# An antibody Fv against a DUF3253 domain-containing protein

The target, from a Solirubrobacterales bacterium: MATHSYIEAGIEEIVRVLRGSRVLTRQRLDEALNASDWPDGMFEAALRRAVEQGRVRRLQDGLLEIGSDEWV

The starting Fv: VH: EVQLVESGGGLMRPGGSLKLSCAASGFTFSDYPMSWVRQTPEKRLEWVAYITSLGSNKYYADTEKGRFTISRDNAKNTLYLQLSSLKIEDTAMYYCVRDTIFGTGPHYWGQGTSVTVSS VL: DIKMTQSPSSMYASLGERVTFTCKASQDIGRVLSWFQQRPGKSPKTLIYRASNLGDGVPSRFSGSGSGQDYSLTISSLEYEDMGVYFCLQLRNFPPTFGGGTKLELK

A model of the two together, with the target as the first chain:
């Protein structure tokens, strides 16, 4: 039996918060989502996946920006 | 205060269809993932479906095998569950649940709406 | 799927007694576990989330503990309103799965 994770739900939460704020520091994003309470490694995996998908962009100095295709 | 009010339950024959609704208030609906959880006549709790805050991702229990569709209308603060091809085994109290991402907060439960499937 | 086992299915206790419920997961769930109370005729209510955090408005006589596969809910001093069924739920992996519940009855 395969065990599955909710990584797509995590990605959507990151995108949701960044849509509201457009640009956040990594610290502000972590605070908004209580990232320390996520399962070990899940927040980093979700953020990495969101960046790989172009839904989030990494900027200089730890800033994170909503991807241009996520504008509504 | 968080309030979740389900409606749309009833008595159905096998093979029938039914759409459940859940009106949400007392919180920002679009900030939260939502679920449907059912309680069988034997009082066992079974998760049925989960929808993410923005509605982009939906997850379903294997037992419904494509017969149910979860959806949400964030403009109307309403969660839905479309039940199709109903079976006697689907008889249960259906609860609307404000869910969490990875258990990072408490669940909030509605009062439930009853679905009875009998021939 | 992760199986959640609660036993026994029912127990009896006296007012003022310390009561402990247990829940065992079939694999490590990393403390991503919630406890719910269902009083007779009512909807479930969250008592504990993330193994040890109290839900909103939950009396301090309730506490949760555990890690890995083994988790406990404790009522430090039983009160009449604590009668009902207690369920655990894991949210570590899809699908979320509930334990079968433990019914608490007054002696």
């Amino acid at each position: 039996m395969a065990t599955h994770s909710y990584i797509e739900a995590g990605i959507e939460e990151i995108v949701r918060v960044l849509r509201g704020s457009r640009v956040l520091t990594r610290q502000r994003l972590d605070e908004a989502l209580n990232a320390s309470d996520w399962p070990d490694g899940m927040f980093e995996a979700a953020l990495r996946r969101a960046v790989e998908q172009g839904r989030v962009r990494r900027l200089q100095d730890g800033l994170l920006e909503i991807g241009s295709d996520e504008w509504v | 205060e968080v309030q979740l009010v389900e409606s749309g339950g009833g008595l159905m024959r096998p093979g029938g269809s039914l759409k459940l609704s859940c009106a949400a208030s007392g919180f920002t609906f679009s900030d939260y993932p939502m679920s449907w959880v059912r309680q069988t006549p034997e009082k066992r709790l079974e998760w049925v479906a989960y929808i993410t805050s923005l509605g982009s991702n939906k997850y379903y229990a294997d037992t419904e095998k494509g017969r149910f569709t979860i959806s949400r209308d964030n403009a109307k603060n309403t969660l839905y569950l479309q039940l199709s091809s109903l079976k006697i085994e689907d008889t249960a109290m259906y609860y609307c649940v404000r869910d969490t991402i990875f258990g990072t907060g408490p669940h909030y439960w509605g009062q439930g709406t009853s679905v009875t499937v009998s021939s | 799927d992760i199986k959640m086992t609660q036993s026994p299915s029912s127990m009896y206790a006296s007012l003022g007694e310390r009561v402990t419920f247990t829940c065992k997961a079939s694999q490590d769930i990393g403390r991503v576990l919630s406890w719910f109370q269902q009083r007779p005729g009512k909807s479930p209510k969250t008592l504990i989330y993330r193994a040890s955090n109290l839900g909103d408005g939950v009396p301090s006589r309730f506490s949760g503990s555990g890690s890995g596969q083994d988790y406990s809910l404790t009522i430090s001093s039983l009160e009449y309103e604590d009668m009902g069924v207690y369920f655990c739920l894991q949210l570590r992996n899809f699908p979320p799965t509930f334990g079968g519940g433990t019914k608490l009855e007054l002696k």

The site combines a target helix bearing Y6, A9, E12, E13 and R16 with a patch around D37, W38, P39 and M42. The VH loops meet both surfaces, while VL reaches Y6, D37 and P39. Numbering is sequential along each chain. All structures and binding effects here are computed, not measured.

## The hydrophobic patch and helix face

What happens with VH Y50→G, VH F102→W and VL L91→G together? The variant is predicted to bind far worse than the start, our working design. No reliable pose emerges. F102 had nestled among target Y6, W38, P39 and M42, while Y50 and L91 only grazed the helix. Tryptophan may crowd the patch and the glycines may loosen the loops, but these effects cannot be separated.

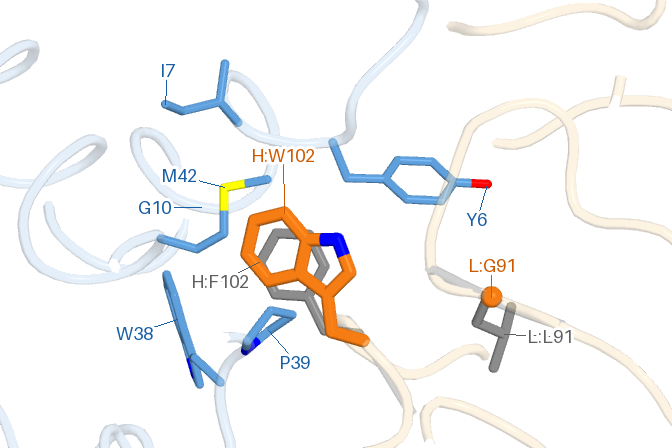
VH F102→W and VL L91→G near target Y6, W38, P39 and M42, with old side chains gray, new ones orange and target residues blue. These views use one predicted model apiece and draw its polar contacts as dashes; a bond that most other predictions lack is treated as absent in the text.

How does VH I101→L fare? Predicted binding is about the same, so isoleucine stays. Leucine keeps target A9 and W38 but loses E13, suggesting that either aliphatic shape serves here.

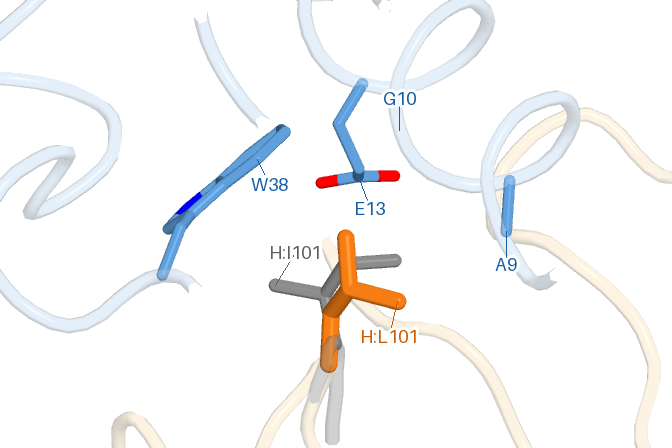
VH I101→L beside target A9, E13 and W38.

What about VH S53→M, VH L54→I and VL P95→E? This combination is predicted to bind much worse. Its placement is uncertain. S53 had hydrogen-bonded to target E13, L54 lay against E12 and R16, and P95 had no lasting contact. Methionine lacks serine's hydroxyl, one possible cause among several.

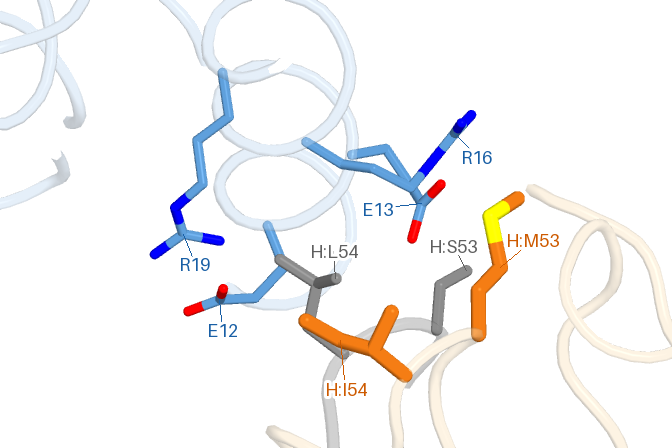
VH S53→M and L54→I near target E12, E13 and R16.

## Around target D37 and W38

Does VL N53→K change anything? Binding is predicted to stay much the same, and the replacement is dropped. Lysine forms a salt bridge with target D37 where asparagine had no steady partner. Exposed ion pairs often barely repay the cost of shedding water, which may apply here.

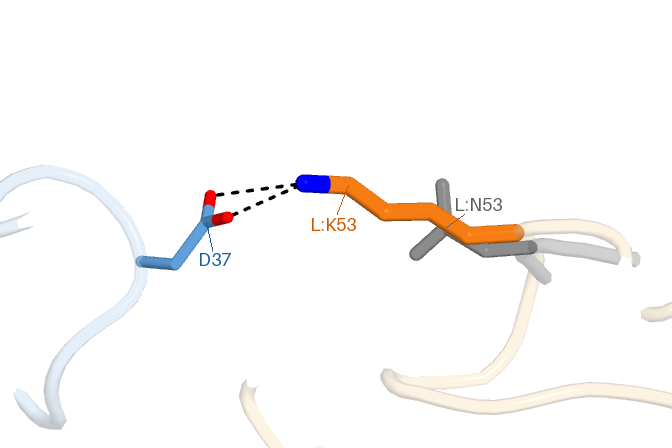
VL N53→K beside target D37.

What follows from VH I101→Q, VL R50→Y and VL F94→R? The round yields a design predicted to bind far worse. It finds no dependable pose. I101 and F94 had covered target W38 and Y6 respectively, and R50 hydrogen-bonded to D37's backbone. Polar replacements may suit those rings poorly, though the arginine is lost too.

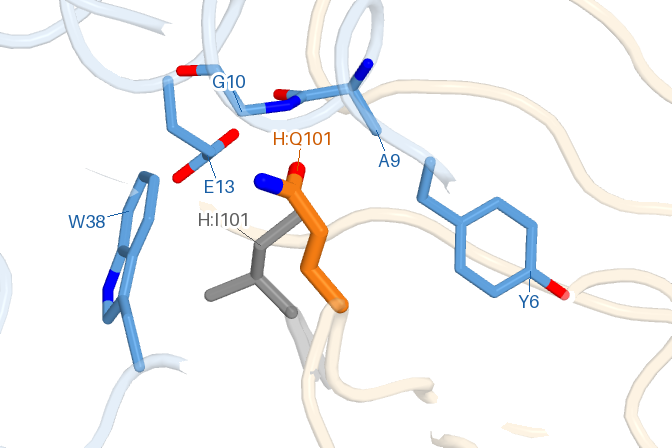
VH I101→Q, laid onto the earlier pose, near target A9, E13 and W38.

## Beside target E13

What does VH S53→N do alone? It is predicted to bind far worse. Serine's hydrogen bond to target E13 gives way to an unresolved complex. Asparagine can also donate hydrogen bonds, so polarity alone seems insufficient.

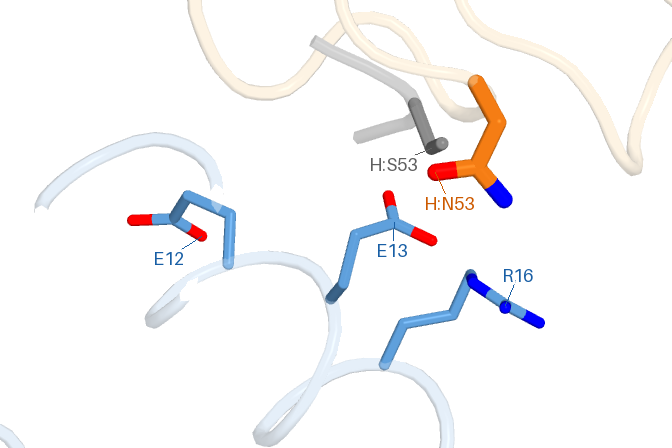
VH S53→N near target E12, E13 and R16.

And VH S53→H? Again, the variant is predicted to bind much worse. No trustworthy pose remains to show a bond with target E13. Methionine, asparagine and histidine are all larger than serine, suggesting a tight space.

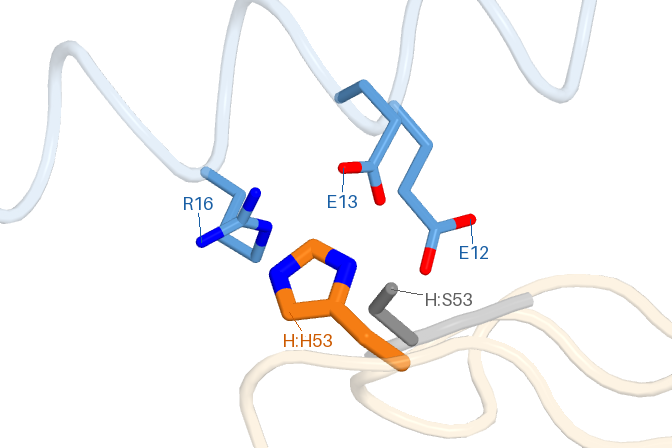
VH S53→H, laid onto the earlier pose, near target E12, E13 and R16.

## The VL loops and their neighbors

What comes of VL L91→F? Predicted binding hardly moves, and leucine stays. Its faint touch on target Y6 disappears, while VL R50 gains a salt bridge with D37. Position 91 appears peripheral.

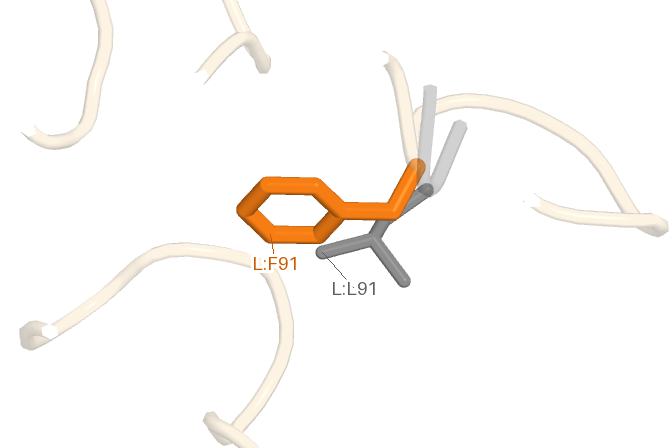
VL L91→F, with no target residue close enough to draw.

How do VH G105→L, VL G30→Q and VL P96→A perform together? They are predicted to bind better, and this becomes the working design. Previously without steady contacts, position 105 now brushes target N34, and position 30 brushes P39 and D40. P96 had rested against target Y6; alanine instead hydrogen-bonds to it through the backbone, plausibly using the NH that proline lacks.

VH Y50 also settles against Y6, and VL R50 trades its bond to D37's backbone for a salt bridge. No single replacement can claim the gain.

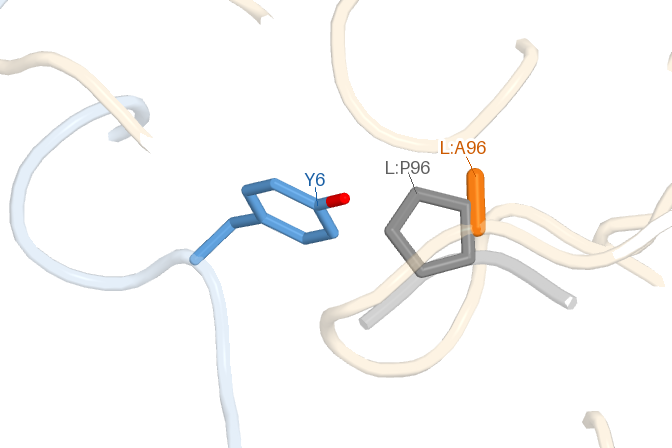
VL P96→A beside target Y6.

## Around target H4, Y6 and E12

What is the effect of VH L54→V, VH F102→H and VL F94→H? The trio is predicted to bind far worse. Its pose is unreliable. In the working design, L54 covers target E12 and R16, F102 occupies the hydrophobic patch, and F94 lies against H4 and Y6, hydrogen-bonding to H4 through its backbone. Each replacement reduces nonpolar surface, a plausible shared cause.

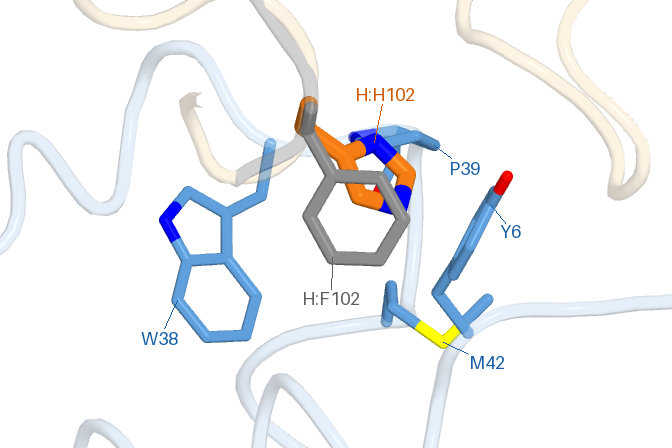
VH F102→H, laid onto the earlier pose, among target Y6, W38, P39 and M42.

Where do VH L54→H, VH S56→H and VL F94→L lead? Here the design is predicted to bind much worse. It cannot be placed with confidence. The backbones of L54 and S56 had bonded to target E12, and histidines might distort that loop. Leucine also removes the ring beside target H4 and Y6.

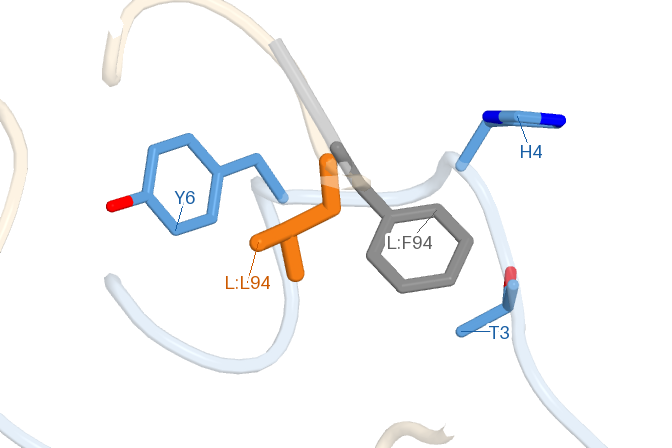
VL F94→L near target T3, H4 and Y6.

How about VH T52→K, VH T104→S and VL R92→Y? Together they are predicted to bind far worse. No convincing complex forms. T52 had fitted against target A9 and hydrogen-bonded to E12, T104 met D37, and R92 met P39. Lysine complements E12's charge but may be too long, although this round does not isolate it.

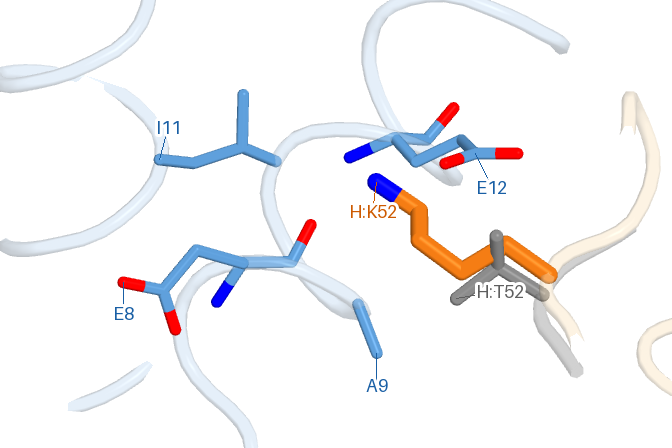
VH T52→K, laid onto the earlier pose, near target E8, A9 and E12.

What does VH S56→E bring? It is predicted to bind better and joins the working design. The backbone bond to target E12 survives, while glutamate lies along E12 and reaches R19 and R55 to form salt bridges. These apparently outweigh repulsion from nearby target E12 and E70.

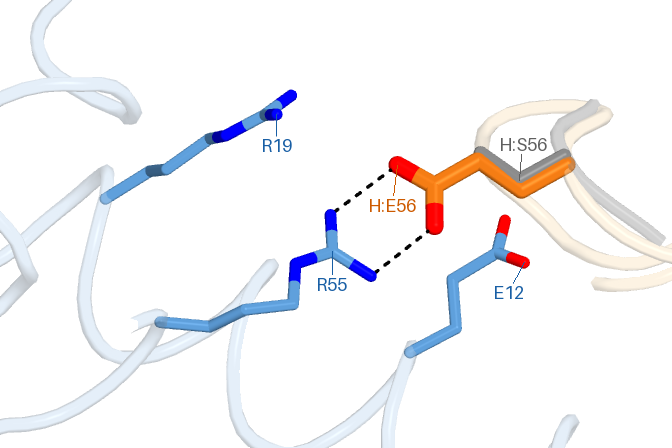
VH S56→E with target E12, R19 and R55.

What results from VH Y50→L, VH L54→I and VL R50→F? This set is predicted to bind far worse. I54 preserves leucine's contacts with target E12 and R16. However, VH L50 loses target Y6, and VL F50 touches D37 without a salt bridge, making those replacements the likelier causes.

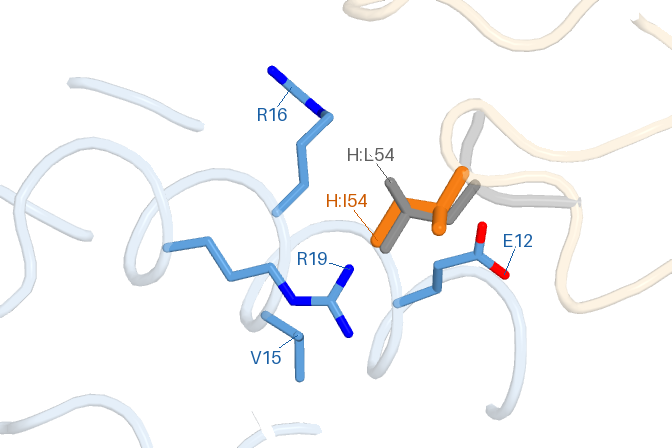
VH L54→I near target E12, V15, R16 and R19.

## Target P39 and the N-terminal loop

How do VH I101→L, VL L91→N and VL R92→Y combine? The result is predicted to bind better, so all three enter the working design. Their own contacts persist: L101 with target A9, E13 and W38, N91 faintly with Y6, and Y92 with P39, where an aromatic ring suits proline. Elsewhere, VH N57 and VL Q30 gain hydrogen bonds to the backbones of target E8 and D40 respectively, and VL N93 meets H4.

Subtle repositioning may explain the gain. I101→L alone was neutral earlier, and R92→Y's acceptance here suggests that its previous companions were the problem.

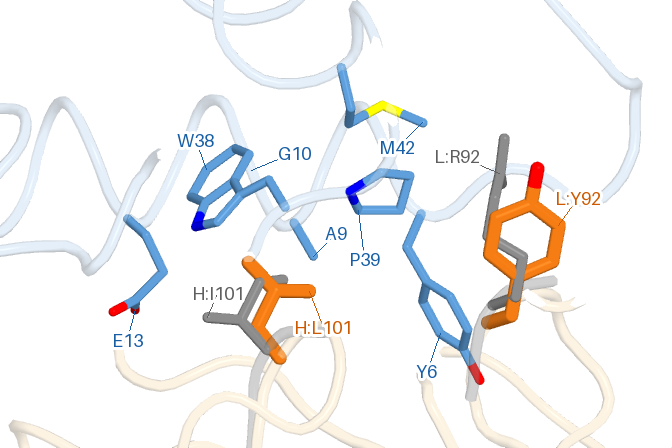
VH I101→L and VL R92→Y near target A9, E13, W38 and P39.

Does VL N93→Q matter? Predicted binding is essentially unchanged, so asparagine remains. Either amide rests against target H4, and a renewed bond from VL R50 to D37's backbone brings no evident benefit.

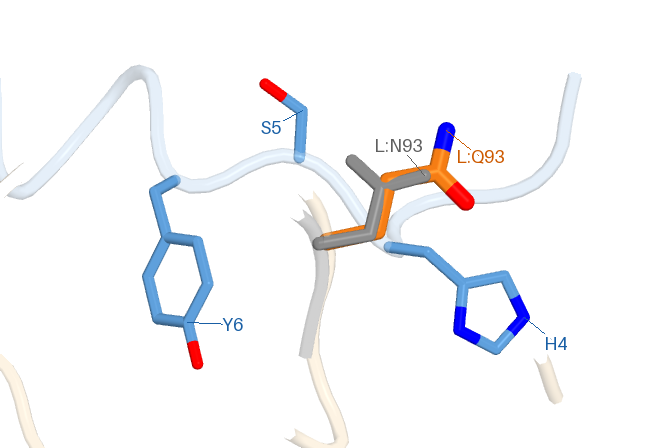
VL N93→Q near target H4, S5 and Y6.

What happens with VL P95→Y? It is predicted to bind worse and is set aside. Proline's light touch on target H4 vanishes. Although VL R50 regains its bond to D37's backbone, VH N57 loses target E8 and VH Y59 loses Y6. Proline may hold a loop shape that supports the neighboring VH contacts.

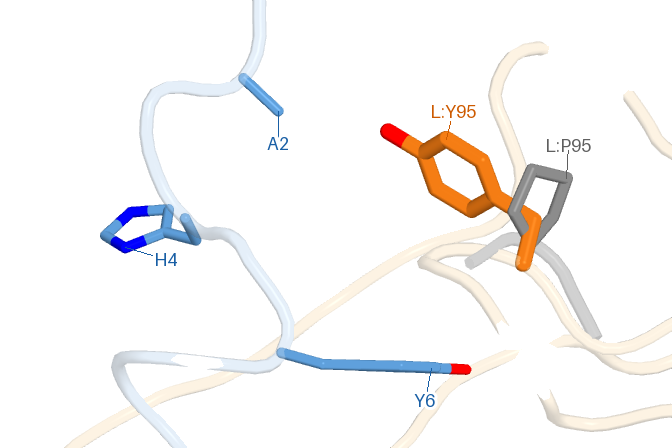
VL P95→Y near target A2, H4 and Y6.

## The whole interface

The best design overall carries VH S56→E, I101→L and G105→L, with VL G30→Q, L91→N, R92→Y and P96→A. It is predicted to bind far better than the start, with a confidently modelled interface.

Its sequence: VH: EVQLVESGGGLMRPGGSLKLSCAASGFTFSDYPMSWVRQTPEKRLEWVAYITSLGENKYYADTEKGRFTISRDNAKNTLYLQLSSLKIEDTAMYYCVRDTLFGTLPHYWGQGTSVTVSS VL: DIKMTQSPSSMYASLGERVTFTCKASQDIQRVLSWFQQRPGKSPKTLIYRASNLGDGVPSRFSGSGSGQDYSLTISSLEYEDMGVYFCLQNYNFPATFGGGTKLELK

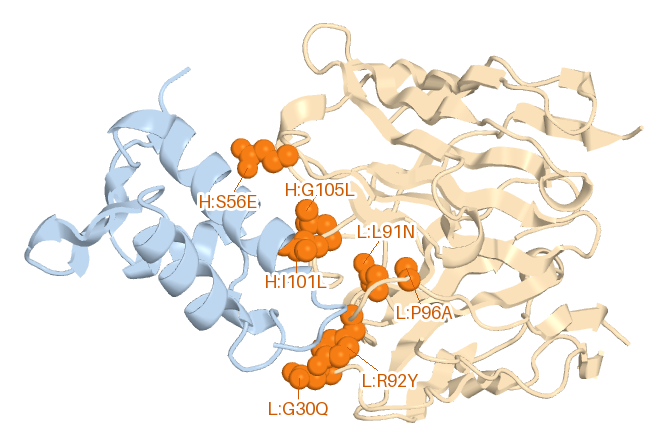
The final complex, with the target pale blue, the binder pale orange and side chains that differ from the start as orange spheres.

Along the target helix, the predictions favor serine at VH 53 for E13 and glutamate at VH 56 for R19 and R55, both supported by single replacements. The favored design also surrounds target E12 with VH T52 and the backbone of VH 54–57, and pairs VH D31 with R16.

Around target Y6, W38 and P39, they favor leucine or isoleucine at VH 101 and aromatics at VH 50, VH 102, VL 92 and VL 94, with VL R50 facing D37 and VL A96 replacing proline. Apart from position 101, these preferences rest on combined replacements.

The predictions argue against enlarging VH S53, exchanging VL P95 for tyrosine, or altering several central contacts at once. An added salt bridge is not enough in itself, as VL N53→K shows.